# Minibinder mutations against a Deinococcus HK97 gp10 family phage protein

The target is an HK97 gp10 family phage protein from Deinococcus, or possibly one domain of it.

Target sequence: MIEFDMRALTDALVKLEGVCDETPQIAAQARAEALGHMIIGSEANIYQTPKGKYVRTGHYRQGLDARSRSTKNTATVTVRNDVDYAAAIEGGRDGLSFAMLQVMAMMRQNPHEPFTLGRSGVNWTIAGPIVIGAQVFAARRMQELFAEKVRAALR

Starting minibinder, 66 residues: KKFFFFFSLQTKMKKKGGKKKLYATVLVDFRATLIATALSRLVDGDLEEDDILISKFAKKLSKLNR

This is the structural model for those sequences.
Amino acid sequence: MIEFDMRALTDALVKLEGVCDETPQIAAQARAEALGHMIIGSEANIYQTPKGKYVRTGHYRQGLDARSRSTKNTATVTVRNDVDYAAAIEGGRDGLSFAMLQVMAMMRQNPHEPFTLGRSGVNWTIAGPIVIGAQVFAARRMQELFAEKVRAALR
Amino acid sequence: KKFFFFFSLQTKMKKKGGKKKLYATVLVDFRATLIATALSRLVDGDLEEDDILISKFAKKLSKLNR
């Protein structure tokens, strides 16, 4: 029988409804952090590697974009780079599949750190999974943000 | 306390100006997570106040999203 504690039950349900109202904020924060993750990832995969023949004008970084969307119960983050060569940098000259890169990113111990496979700057032989790294990071980050809000609401 | 998350990762190569552009999208479904969490606690037979509230909250969310 649970009827003699109805006020505590009602108060907790109101708290949990408040968590569902915060979905836009979760998406927006994960979007902003995913953009930052790509900026740091571009340093690790492009700008902090030894220079090759490629001229470092900041053009790749300027193409980075992150957008978010939410519904009543979902959060969505889309990360991209608008430059024409972004996909080539992502998979490298040997062309690692994006699905393989996603699996590799998910297996990493700490997805908050930029995803890099090493030196990718000279001939782009090695994948520079900047966008895929941020995609997986955003997935983890939205989960973390939601879990923290549920725990806070139930205390 | 662990939460079970349902999410999808998608990549698309959208054609723009004769060239393909990479988009990577992630969607996380929070309603499914709340429902799965509540069911997990009921199956374990743990009837803490929080577990009861999560179960009722999941039921309420299910009604609101029809």

The site combines a target strand, T74 to N81, with neighboring helices. The binder's second strand pairs with the backbone of target A75, V77 and V79, while its first strand and N-terminal loop follow the target helix running through Q135, F146 and R151. Its two helices reach target L13, L16, T23 and F146.

All structures and binding effects here come from computation, so experiments might show something different. Each candidate mutates the baseline, the best binder so far.

## L42A

What happens when L42, in the binder's first helix, shrinks to alanine?

Result: L42A is predicted to boost binding and enters the baseline. The leucine has no stable target partner, whereas alanine sits against target F4 and L9 and forms a backbone hydrogen bond with D5. Binder T37, L39 and R41 also gain contacts, suggesting that a small side chain lets the helix settle closer.

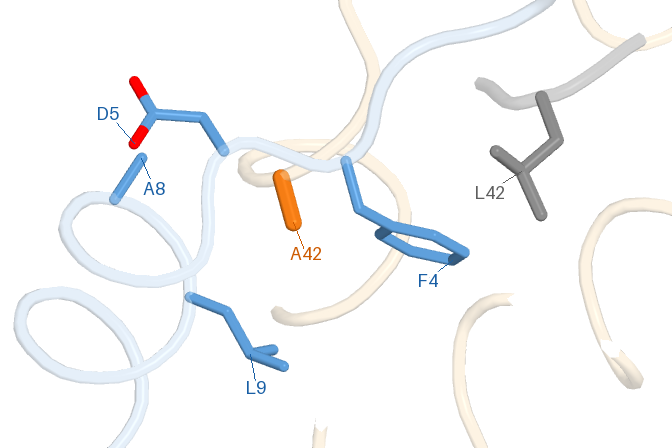
L42A beside target F4, D5, A8 and L9, with the old binder overlaid on the new pose, the old side chain gray, the new one orange and target residues blue. The close-ups each come from a single predicted structure, whose polar contacts are dashed; the text counts only contacts that most of the models share.

## T33F, A42R and K60A

How does the binder fare with T33F and A42R in its first helix and K60A in its second?

Result: This candidate is a far poorer predicted binder. Arginine loses the alanine's hold on target F4, D5 and L9, while F33 still meets target F146 and A60 reaches target L13. Renewed bulk at position 42 is a plausible cause, although the mutations are not tested separately.

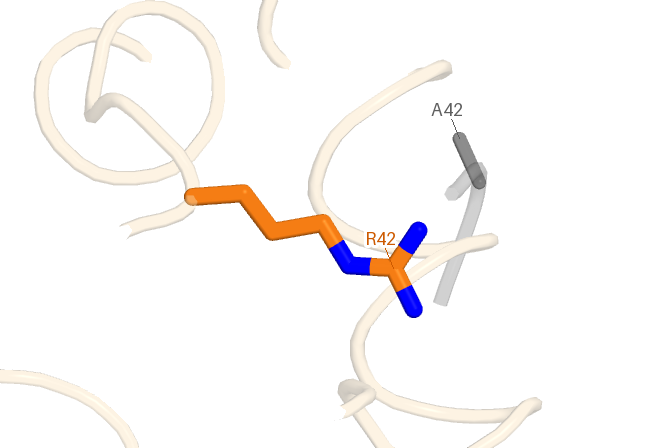
A42R, with the old binder overlaid on the new pose and no target residue near enough to draw.

## Y23M, T37M and K60V

What follows from Y23M in the second strand, combined with helical T37M and K60V?

Result: The calculation strongly disfavors the trio. M23 stays against target R80 but lacks the tyrosine's hydrogen bond to it and its contact with target T78. Binder position 37 switches from target L16 to V150, and V60 picks up target L13. Losing the tyrosine's ring and hydroxyl may contribute.

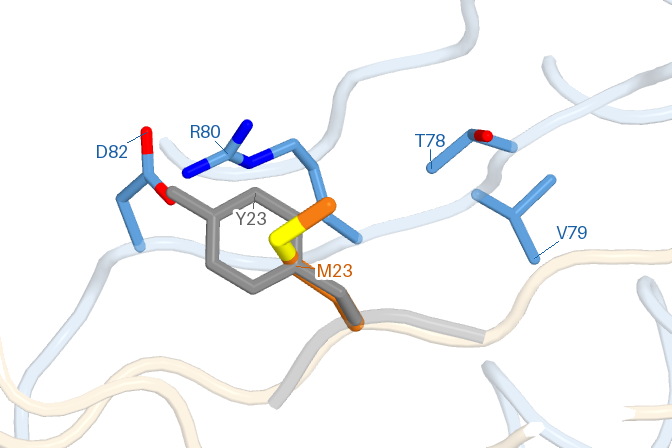
Y23M near target T78, V79, R80 and D82.

## T11I

Does replacing first-strand T11 with isoleucine matter?

Result: T11I is predicted to be tolerated, and the baseline stays. Threonine touches target F98, and the more hydrophobic isoleucine adds Q102 and I132. Binder L9 loses its contact with target Q102, so the packing may be partly redistributed.

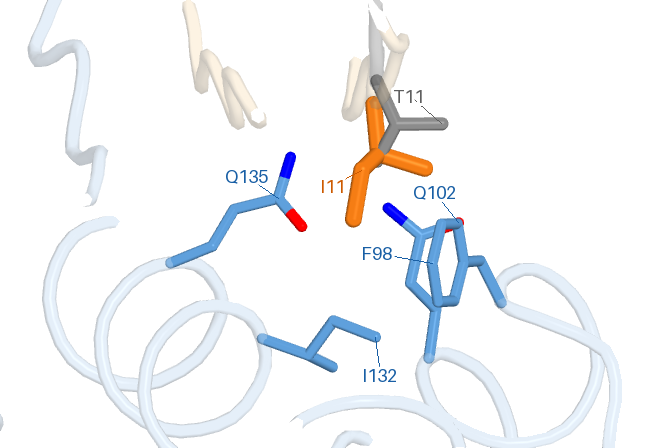
T11I among target F98, Q102, I132 and Q135.

## K21N, L27T and L64I

What is the effect of K21N and L27T in the second strand, plus L64I in the second helix?

Result: Predicted binding is about the same, and none is kept. N21 remains against target D82 but loses the lysine's hydrogen bond to its backbone. T27 still touches target T74 and adds a hydrogen bond to T76, perhaps offsetting that loss. Binder position 64 has no steady partner either way.

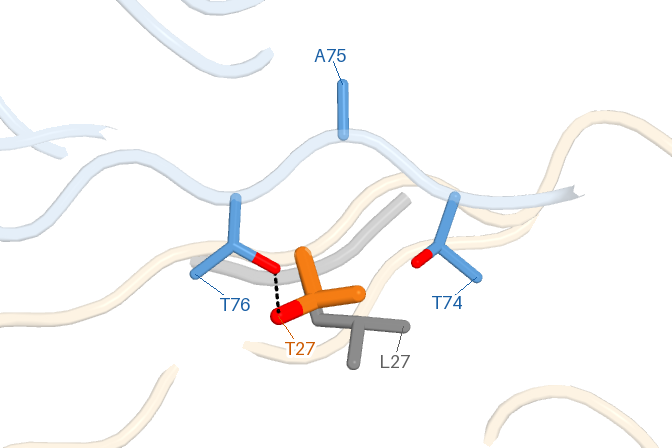
L27T alongside target T74, A75 and T76.

## L9T, V26Q and F30Y

How does the interface respond to L9T and V26Q in the strands and F30Y in the first helix?

Result: Together they are predicted to diminish binding sharply. T9 loses target M106 and only grazes Q102 and Q135. Q26 keeps its backbone pairing but stops packing against target V77, Q135 and A138. Y30 adds a hydrogen bond to the backbone of target M142, which apparently cannot make up for the lost hydrophobic packing.

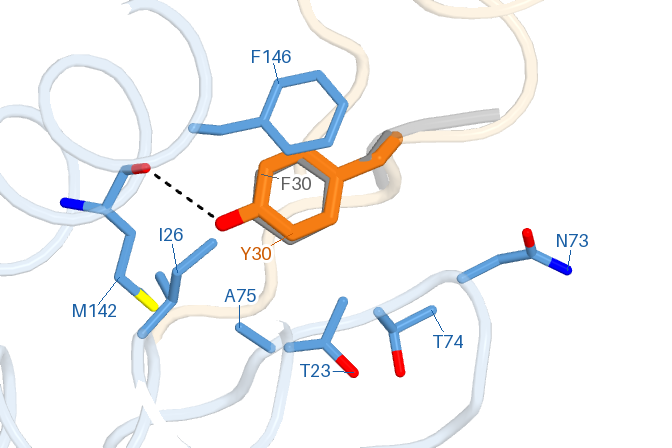
F30Y surrounded by target T23, I26, A75, M142 and F146.

## F3I and T25G

What comes of pairing F3I in the N-terminal loop with T25G in the second strand?

Result: The pair is neutral in the calculation and is not adopted. Isoleucine covers the same target residues as phenylalanine: A147, V150 and R151. Glycine gives up the threonine's hydrogen bond to target T78 but keeps the one to Q135, which needs only the binder's backbone.

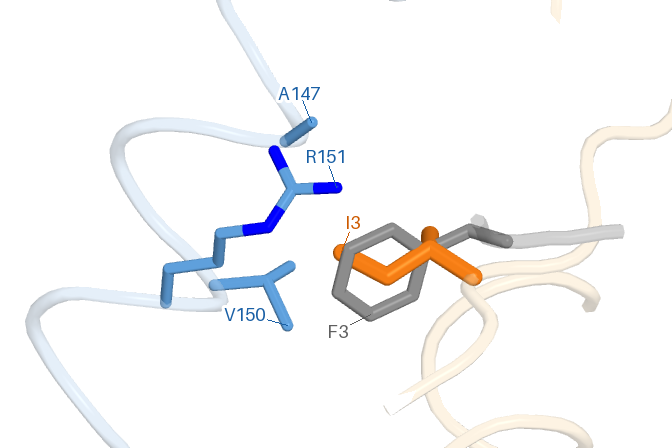
F3I next to target A147, V150 and R151.

## L39M

How does methionine compare with leucine at position 39 of the first helix?

Result: L39M gives a poorer predicted binder. Leucine rests on target F4, while methionine finds no lasting contact. Binder T37 and A38 also lose target L16 and L13, despite gains by the second helix. The branched leucine may seat the first helix better than a flexible methionine does.

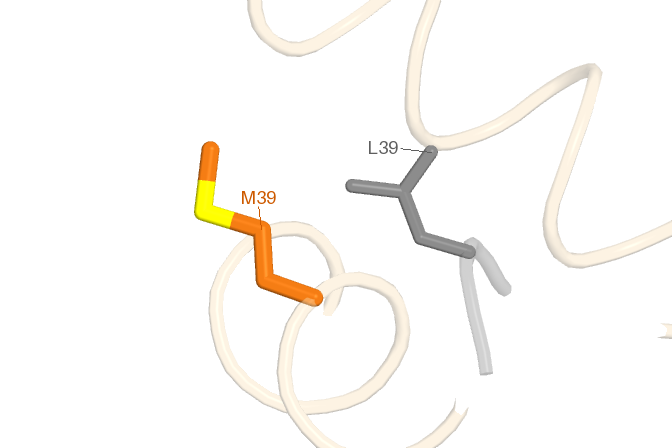
L39M, with the old binder superposed on the new pose and no target residue within drawing range.

## E49I

What if E49 in the second helix becomes isoleucine?

Result: E49I leaves predicted binding essentially unchanged and is set aside. Neither side chain consistently reaches the target, so the added hydrophobic surface probably has nothing to cover.

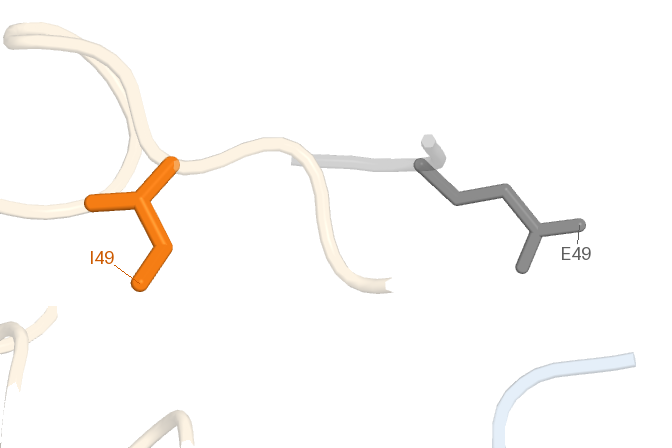
E49I, with the old binder laid over the new pose and no target residue close enough to show.

## A24T and D29N

How do A24T and D29N affect the binder's second strand?

Result: The pair is strongly disfavored by the calculation, which finds no reliable bound arrangement, so the new contacts are uncertain. In the baseline, A24 pairs with the backbone of target V79 and lies against Q135, while binder D29 touches target T74. A threonine, branched close to the backbone, might fit poorly at position 24.

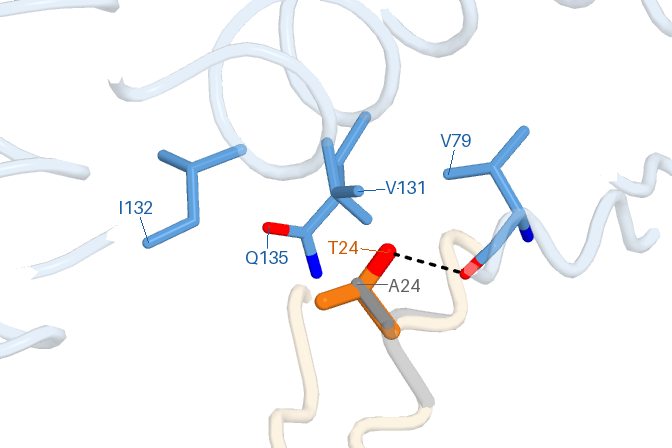
A24T with target V79, V131, I132 and Q135.

## A24Q and V26N

What happens when A24Q and V26N put amides on that same strand?

Result: The combination is predicted to be damaging. Both residues keep their backbone pairing. Q24 adds a hydrogen bond to target Q102, and N26 makes new ones to target T76, V77 and Q135 but loses the valine's packing against A138 and M142. The extra bonds may not repay the cost of burying polar groups.

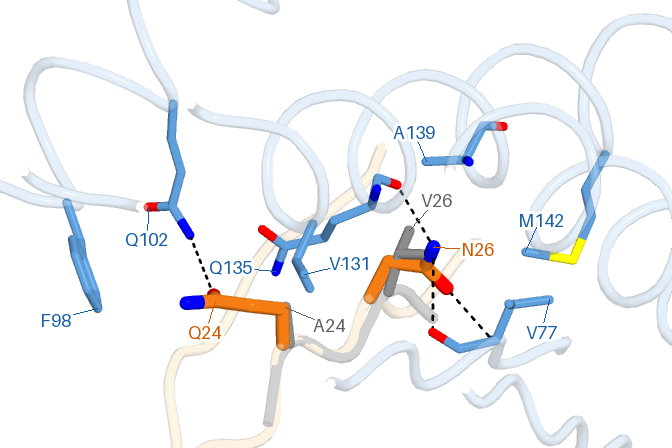
V26N and A24Q amid target V77, Q102, V131, Q135, A139 and M142.

## L39Y, V43L and L53R

Where do helical L39Y and L53R, with V43L in the loop between them, leave the binder?

Result: The set is predicted to be tolerated, and the baseline stands. Y39 preserves contact with target F4, L43 packs against target I2 and F4 where valine only brushes them, and R53 has no steady partner. Lost contacts from binder T37 and R41 may cancel any gain.

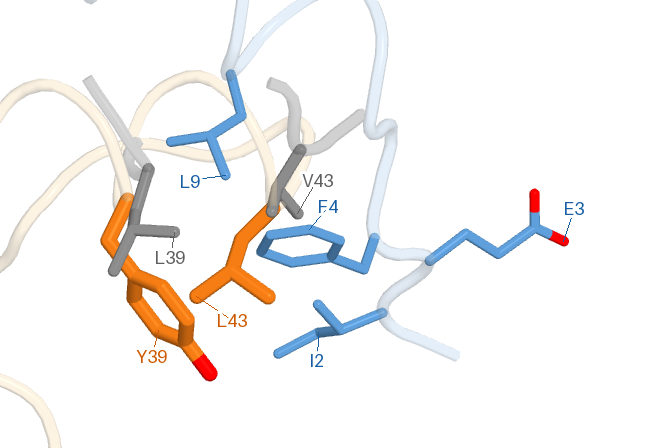
V43L and L39Y beside target I2, E3, F4 and L9.

## F5N, L9K and F57D

What do F5N in the N-terminal loop, L9K in the first strand and F57D in the second helix do?

Result: They are predicted to be severely damaging, and the binder shifts on the target. N5 loses target F146, K9 leaves target Q102, M106 and Q135, and D57 leaves target L9. Polar and charged groups seem ill suited to these largely nonpolar patches, though no single mutation can be blamed.

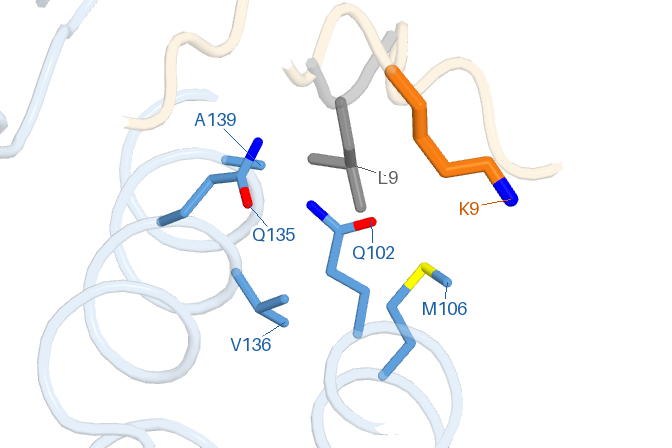
L9K with target Q102, M106, Q135, V136 and A139.

## L34I and F57M

How does the binder fare with one mutation in each helix, L34I and F57M?

Result: This candidate is a better predicted binder, and both mutations join the baseline. I34 keeps target L16, C20 and F146 and adds V19. Binder position 57 moves from target L9 to F4. Both stay hydrophobic, so a closer match of shape is a reasonable inference, with each one's share unknown.

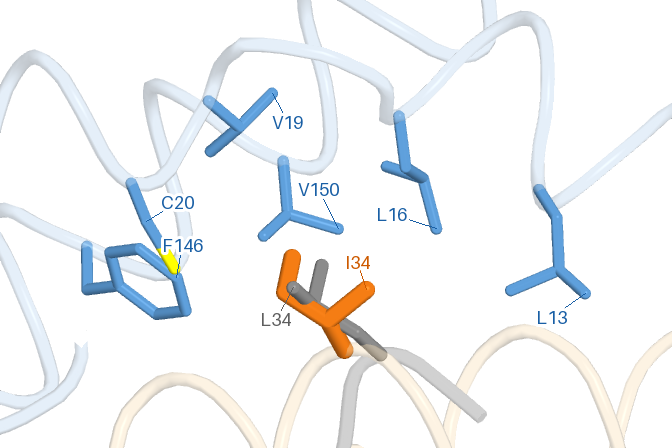
L34I among target L13, L16, V19, C20, F146 and V150.

## F30Y and D50F

What does F30Y do when accompanied by D50F in the second helix?

Result: The pair makes little difference to predicted binding and is not kept. Y30 again hydrogen bonds to the backbone of target M142, and F50 adds target F4 to the aspartate's contact with I2. Tyrosine's acceptance here suggests that L9T, V26Q or both drive the earlier decline.

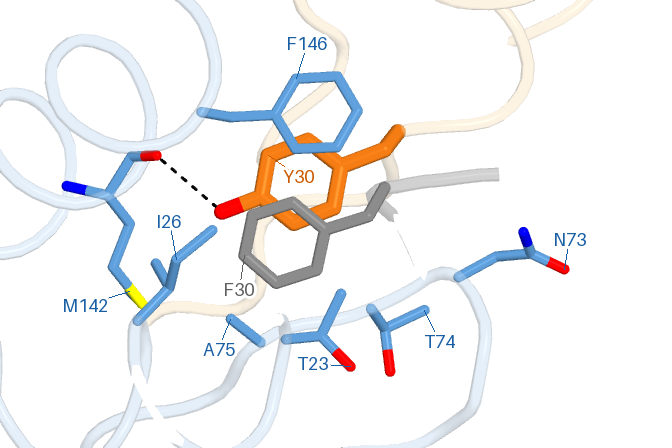
F30Y near target T23, N73, A75, M142 and F146.

## F3V and D50K

What is the outcome of F3V in the N-terminal loop with D50K in the second helix?

Result: These mutations are predicted to diminish binding. Valine loses the phenylalanine's contacts with target Q143, F146, A147 and V150, and K50 scarcely reaches target I2. Since isoleucine maintains packing at position 3, valine may be too short, although the charge reversal could also matter.

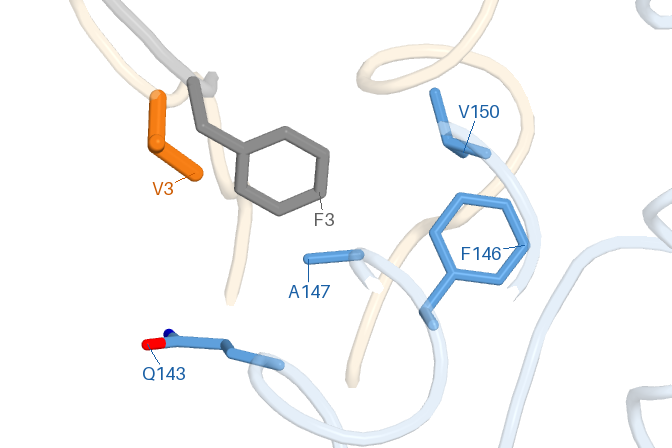
F3V with target Q143, F146, A147 and V150.

## F3I, T11I and T33S

What happens when F3I and T11I come together with T33S in the first helix?

Result: The trio is favored by the calculation and becomes the baseline. Binder position 3 trades target Q143 for R151, I11 adds target Q102 and I132 to F98, and S33 stays against target F146. F3I and T11I each appear in neutral candidates on an earlier baseline, so the gain could reflect T33S, the combination or the changed background.

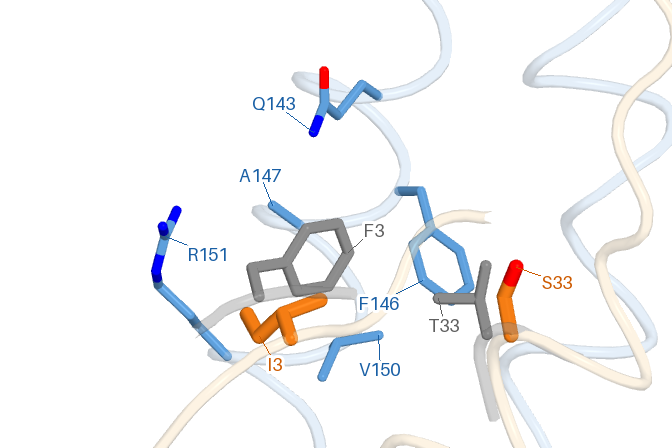
F3I and T33S beside target Q143, F146, A147, V150 and R151.

## F5G, L22Y and M57V

How do F5G in the loop, L22Y in the second strand and M57V in the second helix play out?

Result: The candidate is a poorer predicted binder. Glycine makes a backbone hydrogen bond to target Q143 but gives up the ring's packing against M142, Q143 and F146, and V57 loses target F4. These losses seem to outweigh Y22's new contacts with target A86 and A87 and its hydrogen bond to E90.

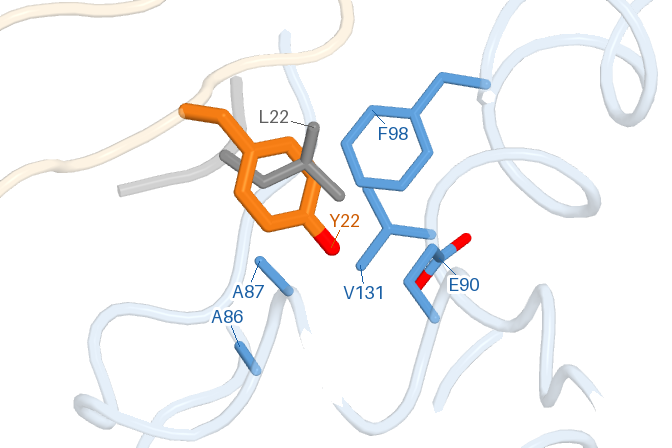
L22Y among target A86, A87, E90, F98 and V131.

## D29N

What does the second-strand mutation D29N do alone?

Result: D29N is predicted to be tolerated and is not adopted. Aspartate and asparagine both lie against target T74, so the charge appears dispensable. This points to A24T as the likelier problem in the earlier pair, although the baseline differs.

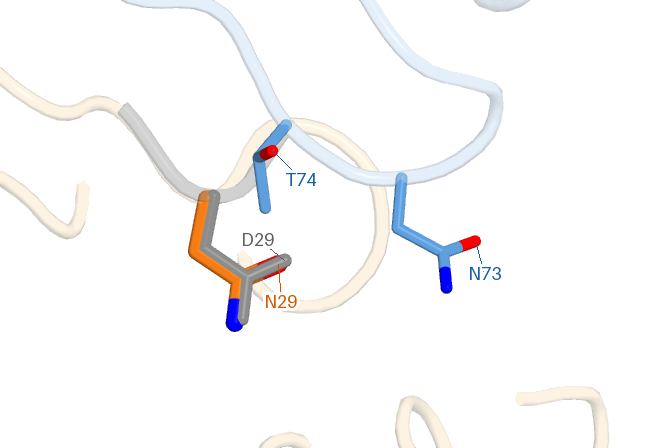
D29N next to target N73 and T74.

## F3I, T11I, T33S, L34I, L42A and F57M together

The best design overall carries these six mutations and is a far better predicted binder than the start.

Its sequence: KKIFFFFSLQIKMKKKGGKKKLYATVLVDFRASIIATALSRAVDGDLEEDDILISKMAKKLSKLNR

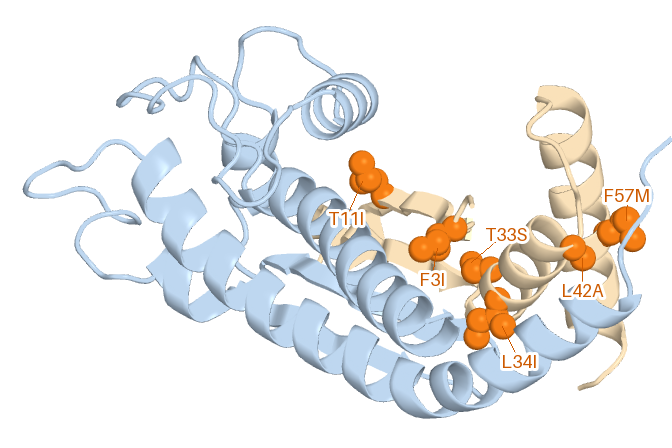
The whole complex, with the target pale blue, the binder pale orange and the side chains that differ from the start as orange spheres.

## What this target wants from a binder

The predictions favor a paired strand flanked by hydrophobic packing. Binder A24, V26, V28 and F30 make backbone hydrogen bonds with target V79, V77, A75 and N73. Alanine is the preferred residue at 24 and valine at 26, while phenylalanine or tyrosine suits 30. Binder Y23 is worth keeping against target R80.

Along the target helix from I132 to R151, the calculation prefers isoleucine or phenylalanine at binder position 3, phenylalanine at 5 and leucine at 9, and it accepts isoleucine at 11. Toward the target's N-terminus, it favors binder I34, L39 and M57, with a small alanine at 42, the only predicted gain traced to a single mutation.

The predictions argue against bulk at binder position 42 and methionine at 39. With less certainty, because the mutations come in groups, they also disfavor larger residues at 24, polar ones at 5, 9, 26 and 57, and side chains too short to reach the target from 3, 5 and 57. Extra hydrogen bonds do not appear to compensate for lost hydrophobic packing.